The target is a cystatin domain-containing protein from spider mites (Tetranychidae): MKLILVIAVCLIGASHQFRFGGWQTSDANSETIKDLAQVATEHRNSQINSLYYRTLVEIKSAKQQVVNGMKYELTLVLADTNCAKQDAGAKLCPVGQGAAKEECVYTIWVESTKEEPAVTSSSCTDL

The starting binder is a 123-residue nanobody: QVQLQESGGGLVQAGSSLRLACAATGSTSGIQVMGWYRQAPGKQRGMVAIINIEGGADYADSVKGRFTISRDNAKNTVYLQMNSLKPEDTATYYCHALVLIKVGGRLRIDDYWGQGTQVTVSS

Here is the predicted structure of the unmutated complex.
């Protein structure tokens, strides 16, 4: 770890960059990543067997890869809320103290010629 | 709205080089990927090379090692350096931009295309 940090930090922009599988780190605070994280959050709510909305509380990391468009890998923290999924304000529902949380890794493909981003994989683990 | 303007095509001998440029104007902030596609008569349009803002690139197998895509973010311009050109590289080359936009709270993917520039490689 220590040796890797000393070497790799100096060399990111040239022949010394480390790229695993063609993935590049993205700014988790960009508008694009925030919008894609919400796509993942809506997908999660469509998959879980709960009447209550689970909301996005953190984007831990984001990566992107150029492949016939763009693939994104997002690591997200979602938390339970007490708002029903059907409620008009569910997306704005606050997270209560002690709410159960999960970490989800989502892959989303922004594919040329498609109309909307597609979730291609997801994996969630209770925190 | 994104407008794409290609330049740099032409007629060259096999083994020669050309450099294509594509300048993007208009509402460019949502562009995720730009690149080049080509279409020869009687064939489907196919990807040649694509690049994102951070410089990550992908290439068709048929051009790897010969073509290089690059991007000047300050000019919103992508370039395709085409070396060791072959007659089978003859095609109309189209610039493409893939854009994410938010419409009515939903993300939409828009594709924009240039008018095309002809590359002809004679034997």
């Amino acid at each position: 770890m220590k040796l890797i940090l000393v070497i790799a930090v100096c060399l990111i922009g040239a022949s010394h960059q480390f790229r695993f599988g063609g993935w590049q780190t993205s700014d988790a605070n960009s508008e694009t990543i925030k919008d894609l994280a919400q796509v993942a959050t809506e997908h999660r709510n469509s998959q879980i067997n709960s009447l209550y909305y689970r909301t996005l509380v953190e984007i831990k990391s984001a990566k992107q890869q150029v492949v016939n468009g763009m693939k994104y890998e997002l690591t997200l923290v979602l938390a339970d809320t007490n708002c029903a999924k059907q409620d008009a304000g569910a997306k704005l529902c606050p997270v209560g103290q002690g709410a159960a949380k999960e970490e989800c890794v989502y892959t989303i493909w922004v594919e040329s010629t498609k109309e909307e981003p597609a979730v291609t994989s997801s994996s969630c683990t209770d925190l | 709205q994104v407008q794409l303007q290609e330049s740099g095509g032409g007629l060259v001998q096999a083994g020669s080089s050309l450099r294509l440029a594509c300048a993007a104007t208009g509402s460019t902030s949502g562009i995720q990927v730009m690149g080049w596609y080509r279409q020869a008569p009687g064939k489907q349009r196919g990807m040649v090379a694509i690049i994102n803002i951070e410089g990550g690139a992908d290439y068709a197998d048929s051009v790897k090692g010969r073509f290089t895509i690059s991007r000047d973010n300050a000019k919103n311009t992508v370039y395709l350096q085409m070396n060791s050109l072959k007659p089978e590289d003859t095609a109309t080359y189209y610039c493409h931009a893939l854009v994410l936009i938010k419409v009515g709270g939903r993300l939409r993917i828009d594709d924009y295309w240039g008018q095309g520039t002809q590359v002809t490689v004679s034997s």

Residues are numbered sequentially along each chain, not by an antibody scheme. The site on the target comprises a helix face (T32, D35, L36, V39), strand residues (Q64, V66, M70, Y72, V110) and loops around Q24, V67–G69 and E111–P117. The nanobody's CDR1 and CDR2 sit by V66 and M70, while CDR3 spans the helix and the loop after V110. Every structure and binding effect described here is computed, not measured. Each step mutates the working design, the best so far, and is compared with it.

Step 1 combines I50S, G56Y and R106Y. In CDR2, I50 packs against the target's V66 and G56 grazes Q24 and V66; in CDR3, R106 forms a salt bridge with E116. Predicted binding is sharply reduced, and no reliable pose emerges. Lost packing, crowding at position 56 or the missing charge pair could each be responsible.

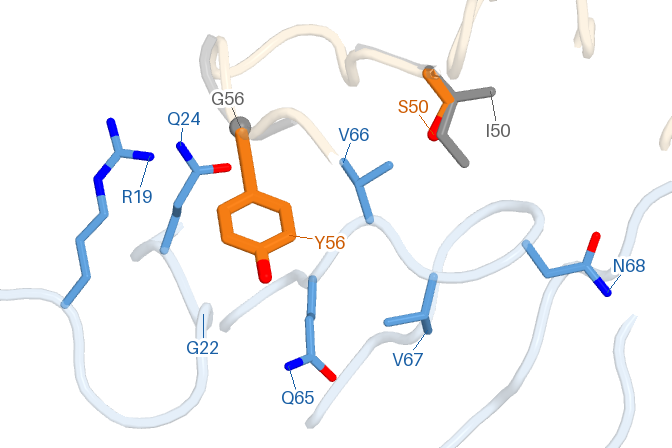
G56Y and I50S overlaid on the earlier pose near target Q24, V66 and V67, with old side chains gray, new ones orange and target residues blue. Throughout, dashed lines are the polar contacts of just the one model drawn; the text counts only contacts that most of the models share.

Step 2 makes N52D, D58Y and D111N. N52 hydrogen-bonds to the target's Q24 and rests on V66 and M70, D58 brushes V66, and D111 hydrogen-bonds to S112 and the T113 backbone. The set is predicted to be tolerated, without gain, and is not kept. D52 retains the packing but loses the hydrogen bond, Y58 lies against V66 and V67, and N111 bonds to the S112 backbone. Binder R108 also reaches the E115 backbone, so gains may offset losses.

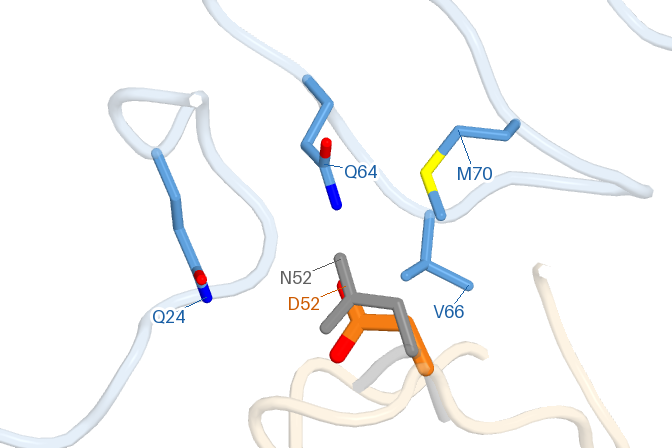
N52D beside target Q24, Q64, V66 and M70.

Step 3 is I109T. This CDR3 isoleucine packs against the target's V110 and K114 through P117, and its backbone hydrogen-bonds to that of E115. The variant comes out behind in the prediction. Threonine preserves the backbone bond but packs only on V110, probably because it is too short and polar to cover the loop.

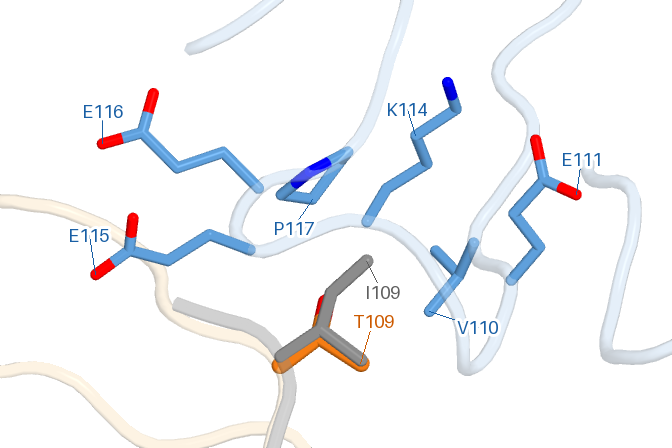
I109T with target V110 and K114 through P117.

Step 4 places a larger residue at the same loop contact, I109F. This is predicted to be severely damaging, and the binder finds no dependable placement. A rigid ring may not fit the space that suits isoleucine.

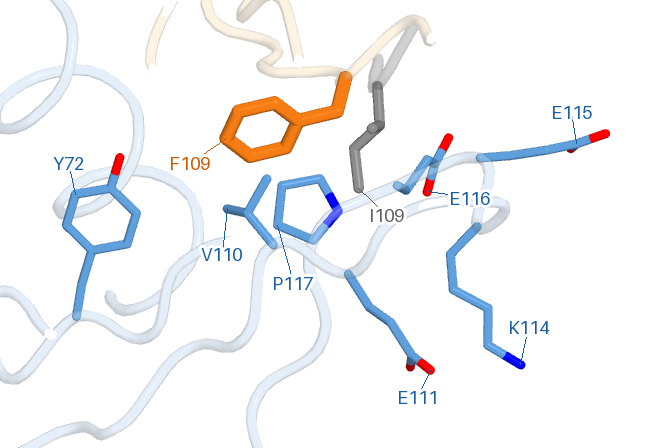
I109F overlaid on the earlier pose, near target Y72, V110 and K114 through P117.

Step 5, L107A, shortens a CDR3 leucine that touches the target's D35, L36 and P117. Predicted binding falls steeply. Alanine reaches only P117, and the pose shifts. The leucine appears to anchor CDR3 by bridging the helix and the loop.

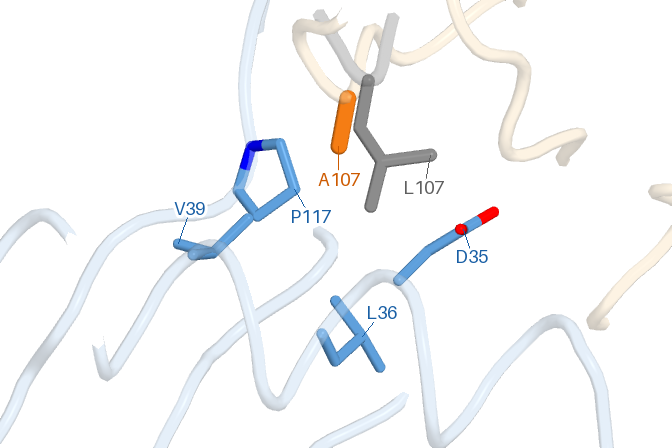
L107A among target D35, L36, V39 and P117.

Step 6 brings together Q32D, K102R and D111N. Binder Q32 hydrogen-bonds to target T32 and Y72, K102 packs against D35 and pairs with its charge, and D111 bonds to S112 and T113. Predicted binding is essentially unchanged, and the working design stays. D32 barely reaches the target, but R102 keeps the salt bridge, N111 bonds to the T113 and K114 backbone, and binder Y37 gains a bond to S112. These polar contacts seem to allow some rearrangement.

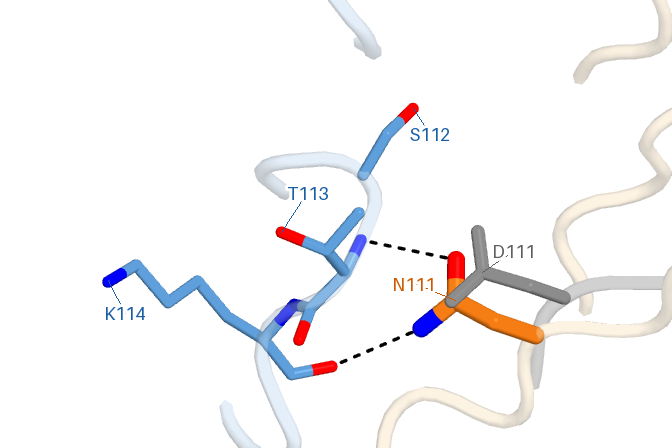
D111N next to target S112, T113 and K114.

Step 7 is G55Y, at a CDR2 glycine with no steady target contact. The variant comes out far behind in the prediction, with no credible pose. There is no lost contact to explain this; the loop may need glycine's backbone flexibility, or may lack room for a ring.

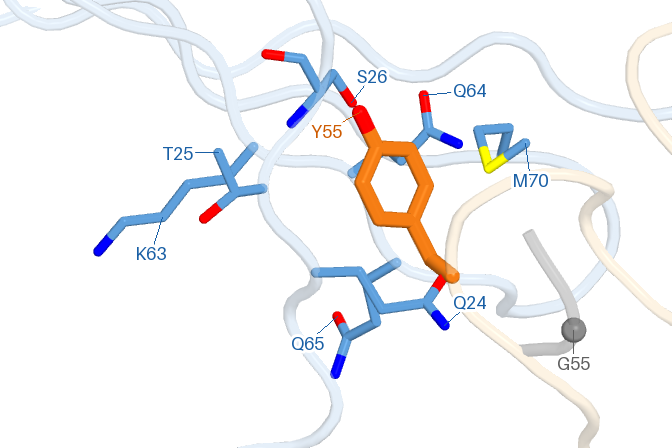
G55Y overlaid on the earlier pose, near target Q24 through S26 and K63 through Q65.

Step 8 combines V33I, I50T and R108Q. V33 in CDR1 packs on the target's M70, I50 packs on V66, and R108 only skims E115. The combination is predicted to be highly damaging, and no trustworthy complex forms. As in step 1, a small polar residue replaces I50, which casts suspicion on that change without isolating it.

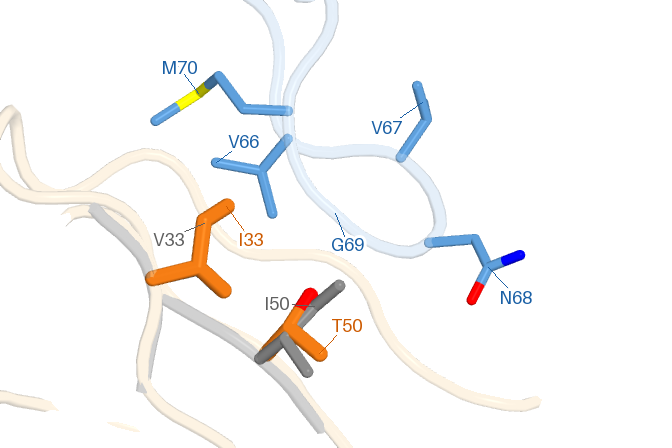
V33I and I50T overlaid on the earlier pose, beside target V66 through M70.

Step 9, I53S, alters a CDR2 residue that makes no lasting contact with the target. It is predicted to be advantageous and enters the working design. Serine makes no steady contact either, although binder L100 now packs on the target's P117. The contacts offer no direct explanation; an effect on loop shape is possible.

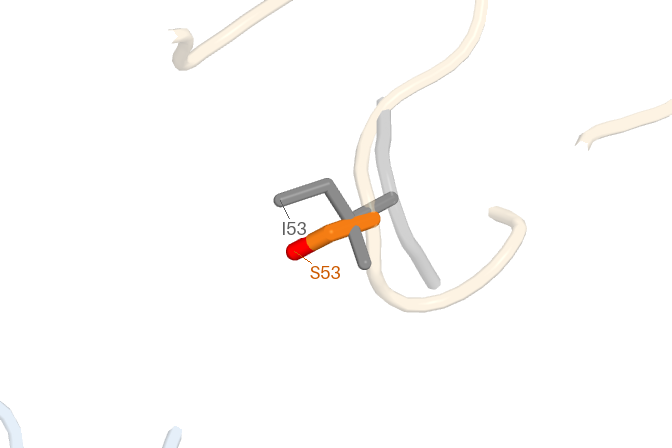
I53S, with no target residue close enough to be drawn.

Step 10 enlarges the side chain resting on the target's V66, through I50W. Predicted binding is reduced. Tryptophan still touches V66, but the pose moves: binder Q32 and V33 gain packing, while N52 gives up Q24, V66 and M70 for a bond to the T25 backbone. The bulky ring probably displaces CDR2 from its seat.

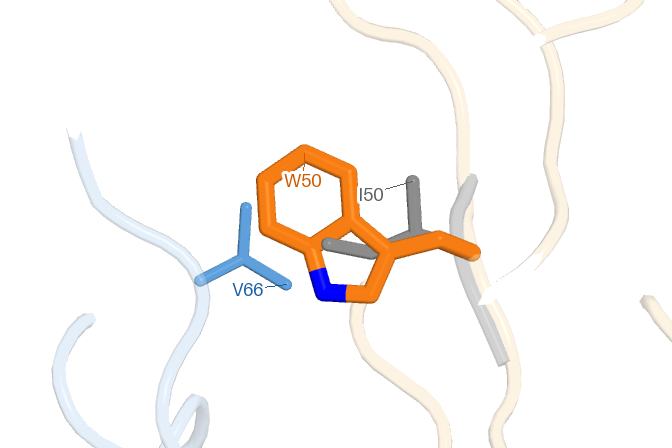
I50W beside target V66, with the old binder overlaid on the new pose.

Step 11 is E54L, where the CDR2 glutamate lightly touches the target's Q24 and Q64. The variant comes out ahead in the prediction and becomes the working design. L54 packs against both glutamines, and its backbone hydrogen-bonds to Q24. An uncharged side chain may settle here more readily than a carboxylate, which is costly to remove from water.

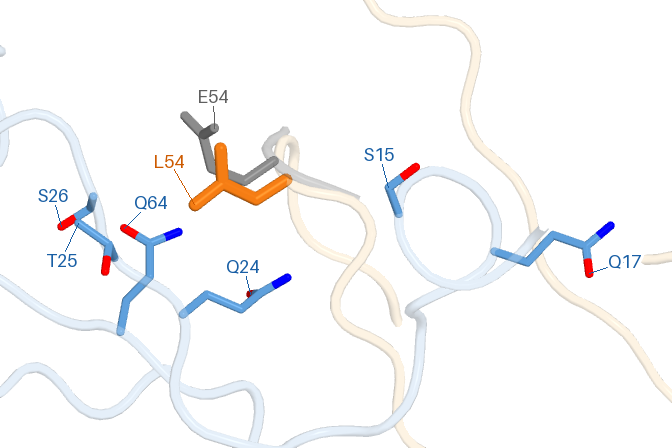
E54L near target Q24, T25, S26 and Q64.

Step 12 makes D58N, I109Y and D111N. D58 grazes the target's V66, I109 covers V110 and K114 through P117, and D111 engages S112 and T113. Predicted binding is greatly reduced. N58 bonds to the V67 backbone, and Y109 keeps the loop contacts while adding backbone partners at E111 and E116. However, N111 hardly meets S112, and binder L98 loses its packing on G69 and S112. Given step 4, the ring at 109 is a plausible cause, its new bonds perhaps coming at the expense of its neighbors' fit.

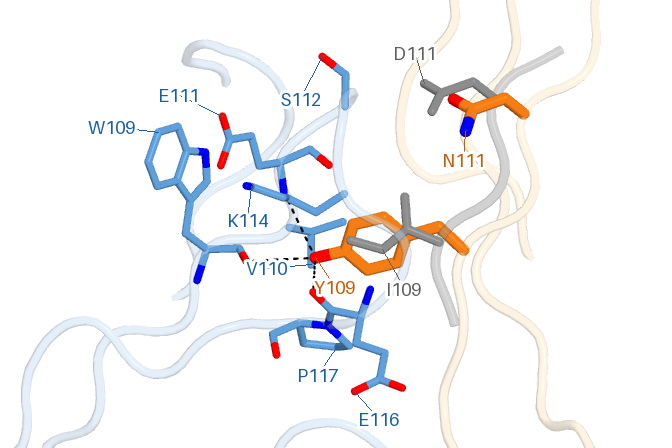
I109Y and D111N along target V110, E111, S112, K114, E116 and P117.

Step 13 combines N52T, L54Y and R108Y. N52 contacts the target's Q24, V66 and M70, L54 lies on Q24 and Q64, and R108 now forms a salt bridge with E115. The set is predicted to be very damaging and yields no convincing pose. All three residues had target partners, so the loss cannot be assigned to one.

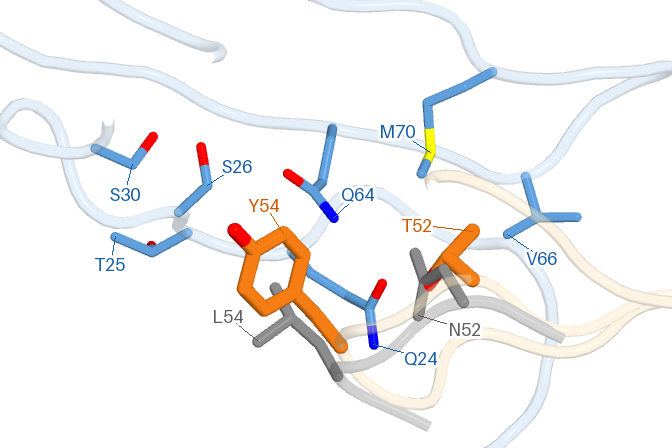
L54Y and N52T overlaid on the earlier pose, near target Q24, Q64, V66 and M70.

Step 14 introduces D58E, I101V and D111N. D58 has only its glancing contact with the target's V66, I101 in CDR3 has no steady partner, and D111 engages S112 and T113. Predicted binding is improved, and all three are carried forward. E58 bonds to the N68 backbone, N111 bonds to the S112 backbone, V101 remains without a partner, and binder V33 moves from M70 to V66. Glutamate's longer reach may help, but no mutation is isolated, and D111N has also appeared in neutral and damaging sets.

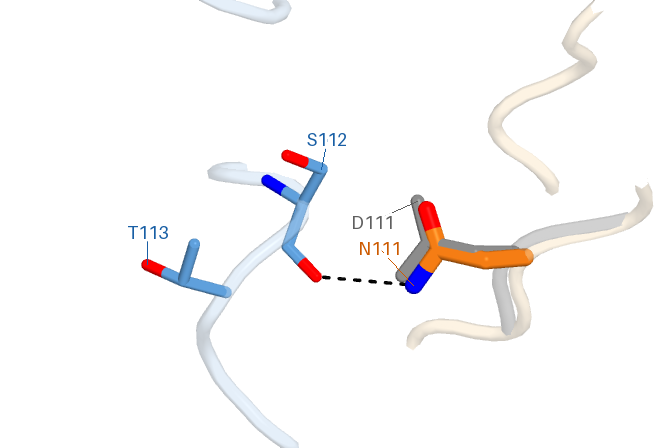
D111N beside target S112 and T113.

Step 15, L54H, replaces the leucine lying on the target's Q24 and Q64. It is predicted to be tolerated but no better, so leucine stays. Histidine retains the backbone bond to Q24 and exchanges the packing for a hydrogen bond to Q64. Either kind of contact seems to serve these glutamines.

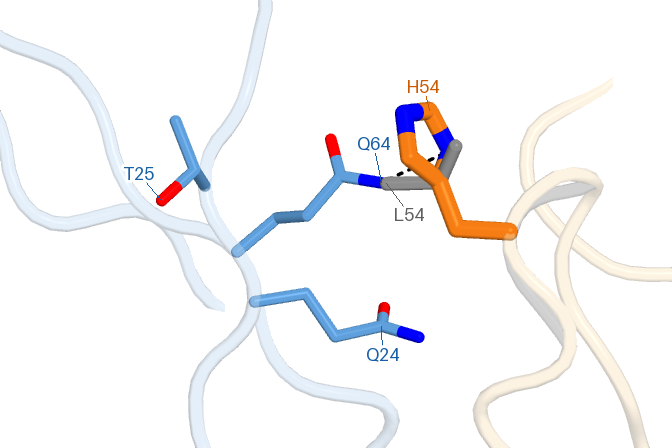
L54H with target Q24, T25 and Q64.

The best design carries I53S, E54L, D58E, I101V and D111N. It has a confidently modelled interface and comes out far ahead of the start in the prediction: QVQLQESGGGLVQAGSSLRLACAATGSTSGIQVMGWYRQAPGKQRGMVAIINSLGGAEYADSVKGRFTISRDNAKNTVYLQMNSLKPEDTATYYCHALVLVKVGGRLRIDNYWGQGTQVTVSS

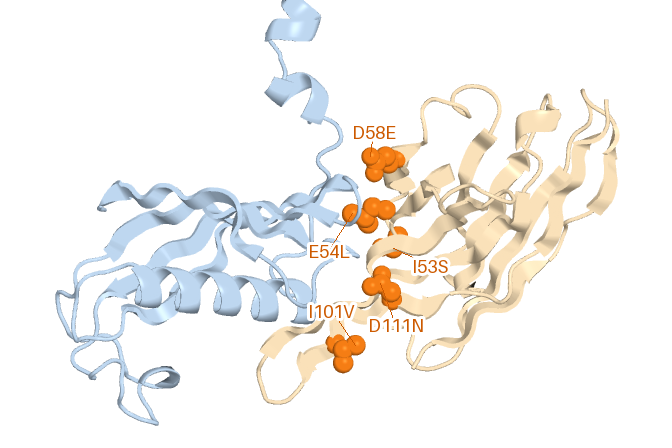
The final complex, with the target pale blue, the binder pale orange and side chains that differ from the start as orange spheres.

For this target, the predictions favor medium-sized aliphatic side chains at the central contacts. Binder L107 bridges the target's helix and P117, I109 covers V110 and the following loop while pairing with the E115 backbone, and I50 rests on V66. L98 and L100 add packing on V110, though neither was varied.

Around this core, the models favor leucine or histidine over glutamate at binder position 54, facing target Q24 and Q64, and serine over isoleucine at 53. Lysine or arginine at 102 pairs with target D35. The best design also uses R106 against target E116, and Q32, N52, E58 and N111 for hydrogen bonds, although their separate contributions are unknown.

The predictions argue against shortening binder residues 107 or 109 and against placing large rings at 50, 55 or 109. Small polar residues at 50 are also suspect, though they were tried only in combination.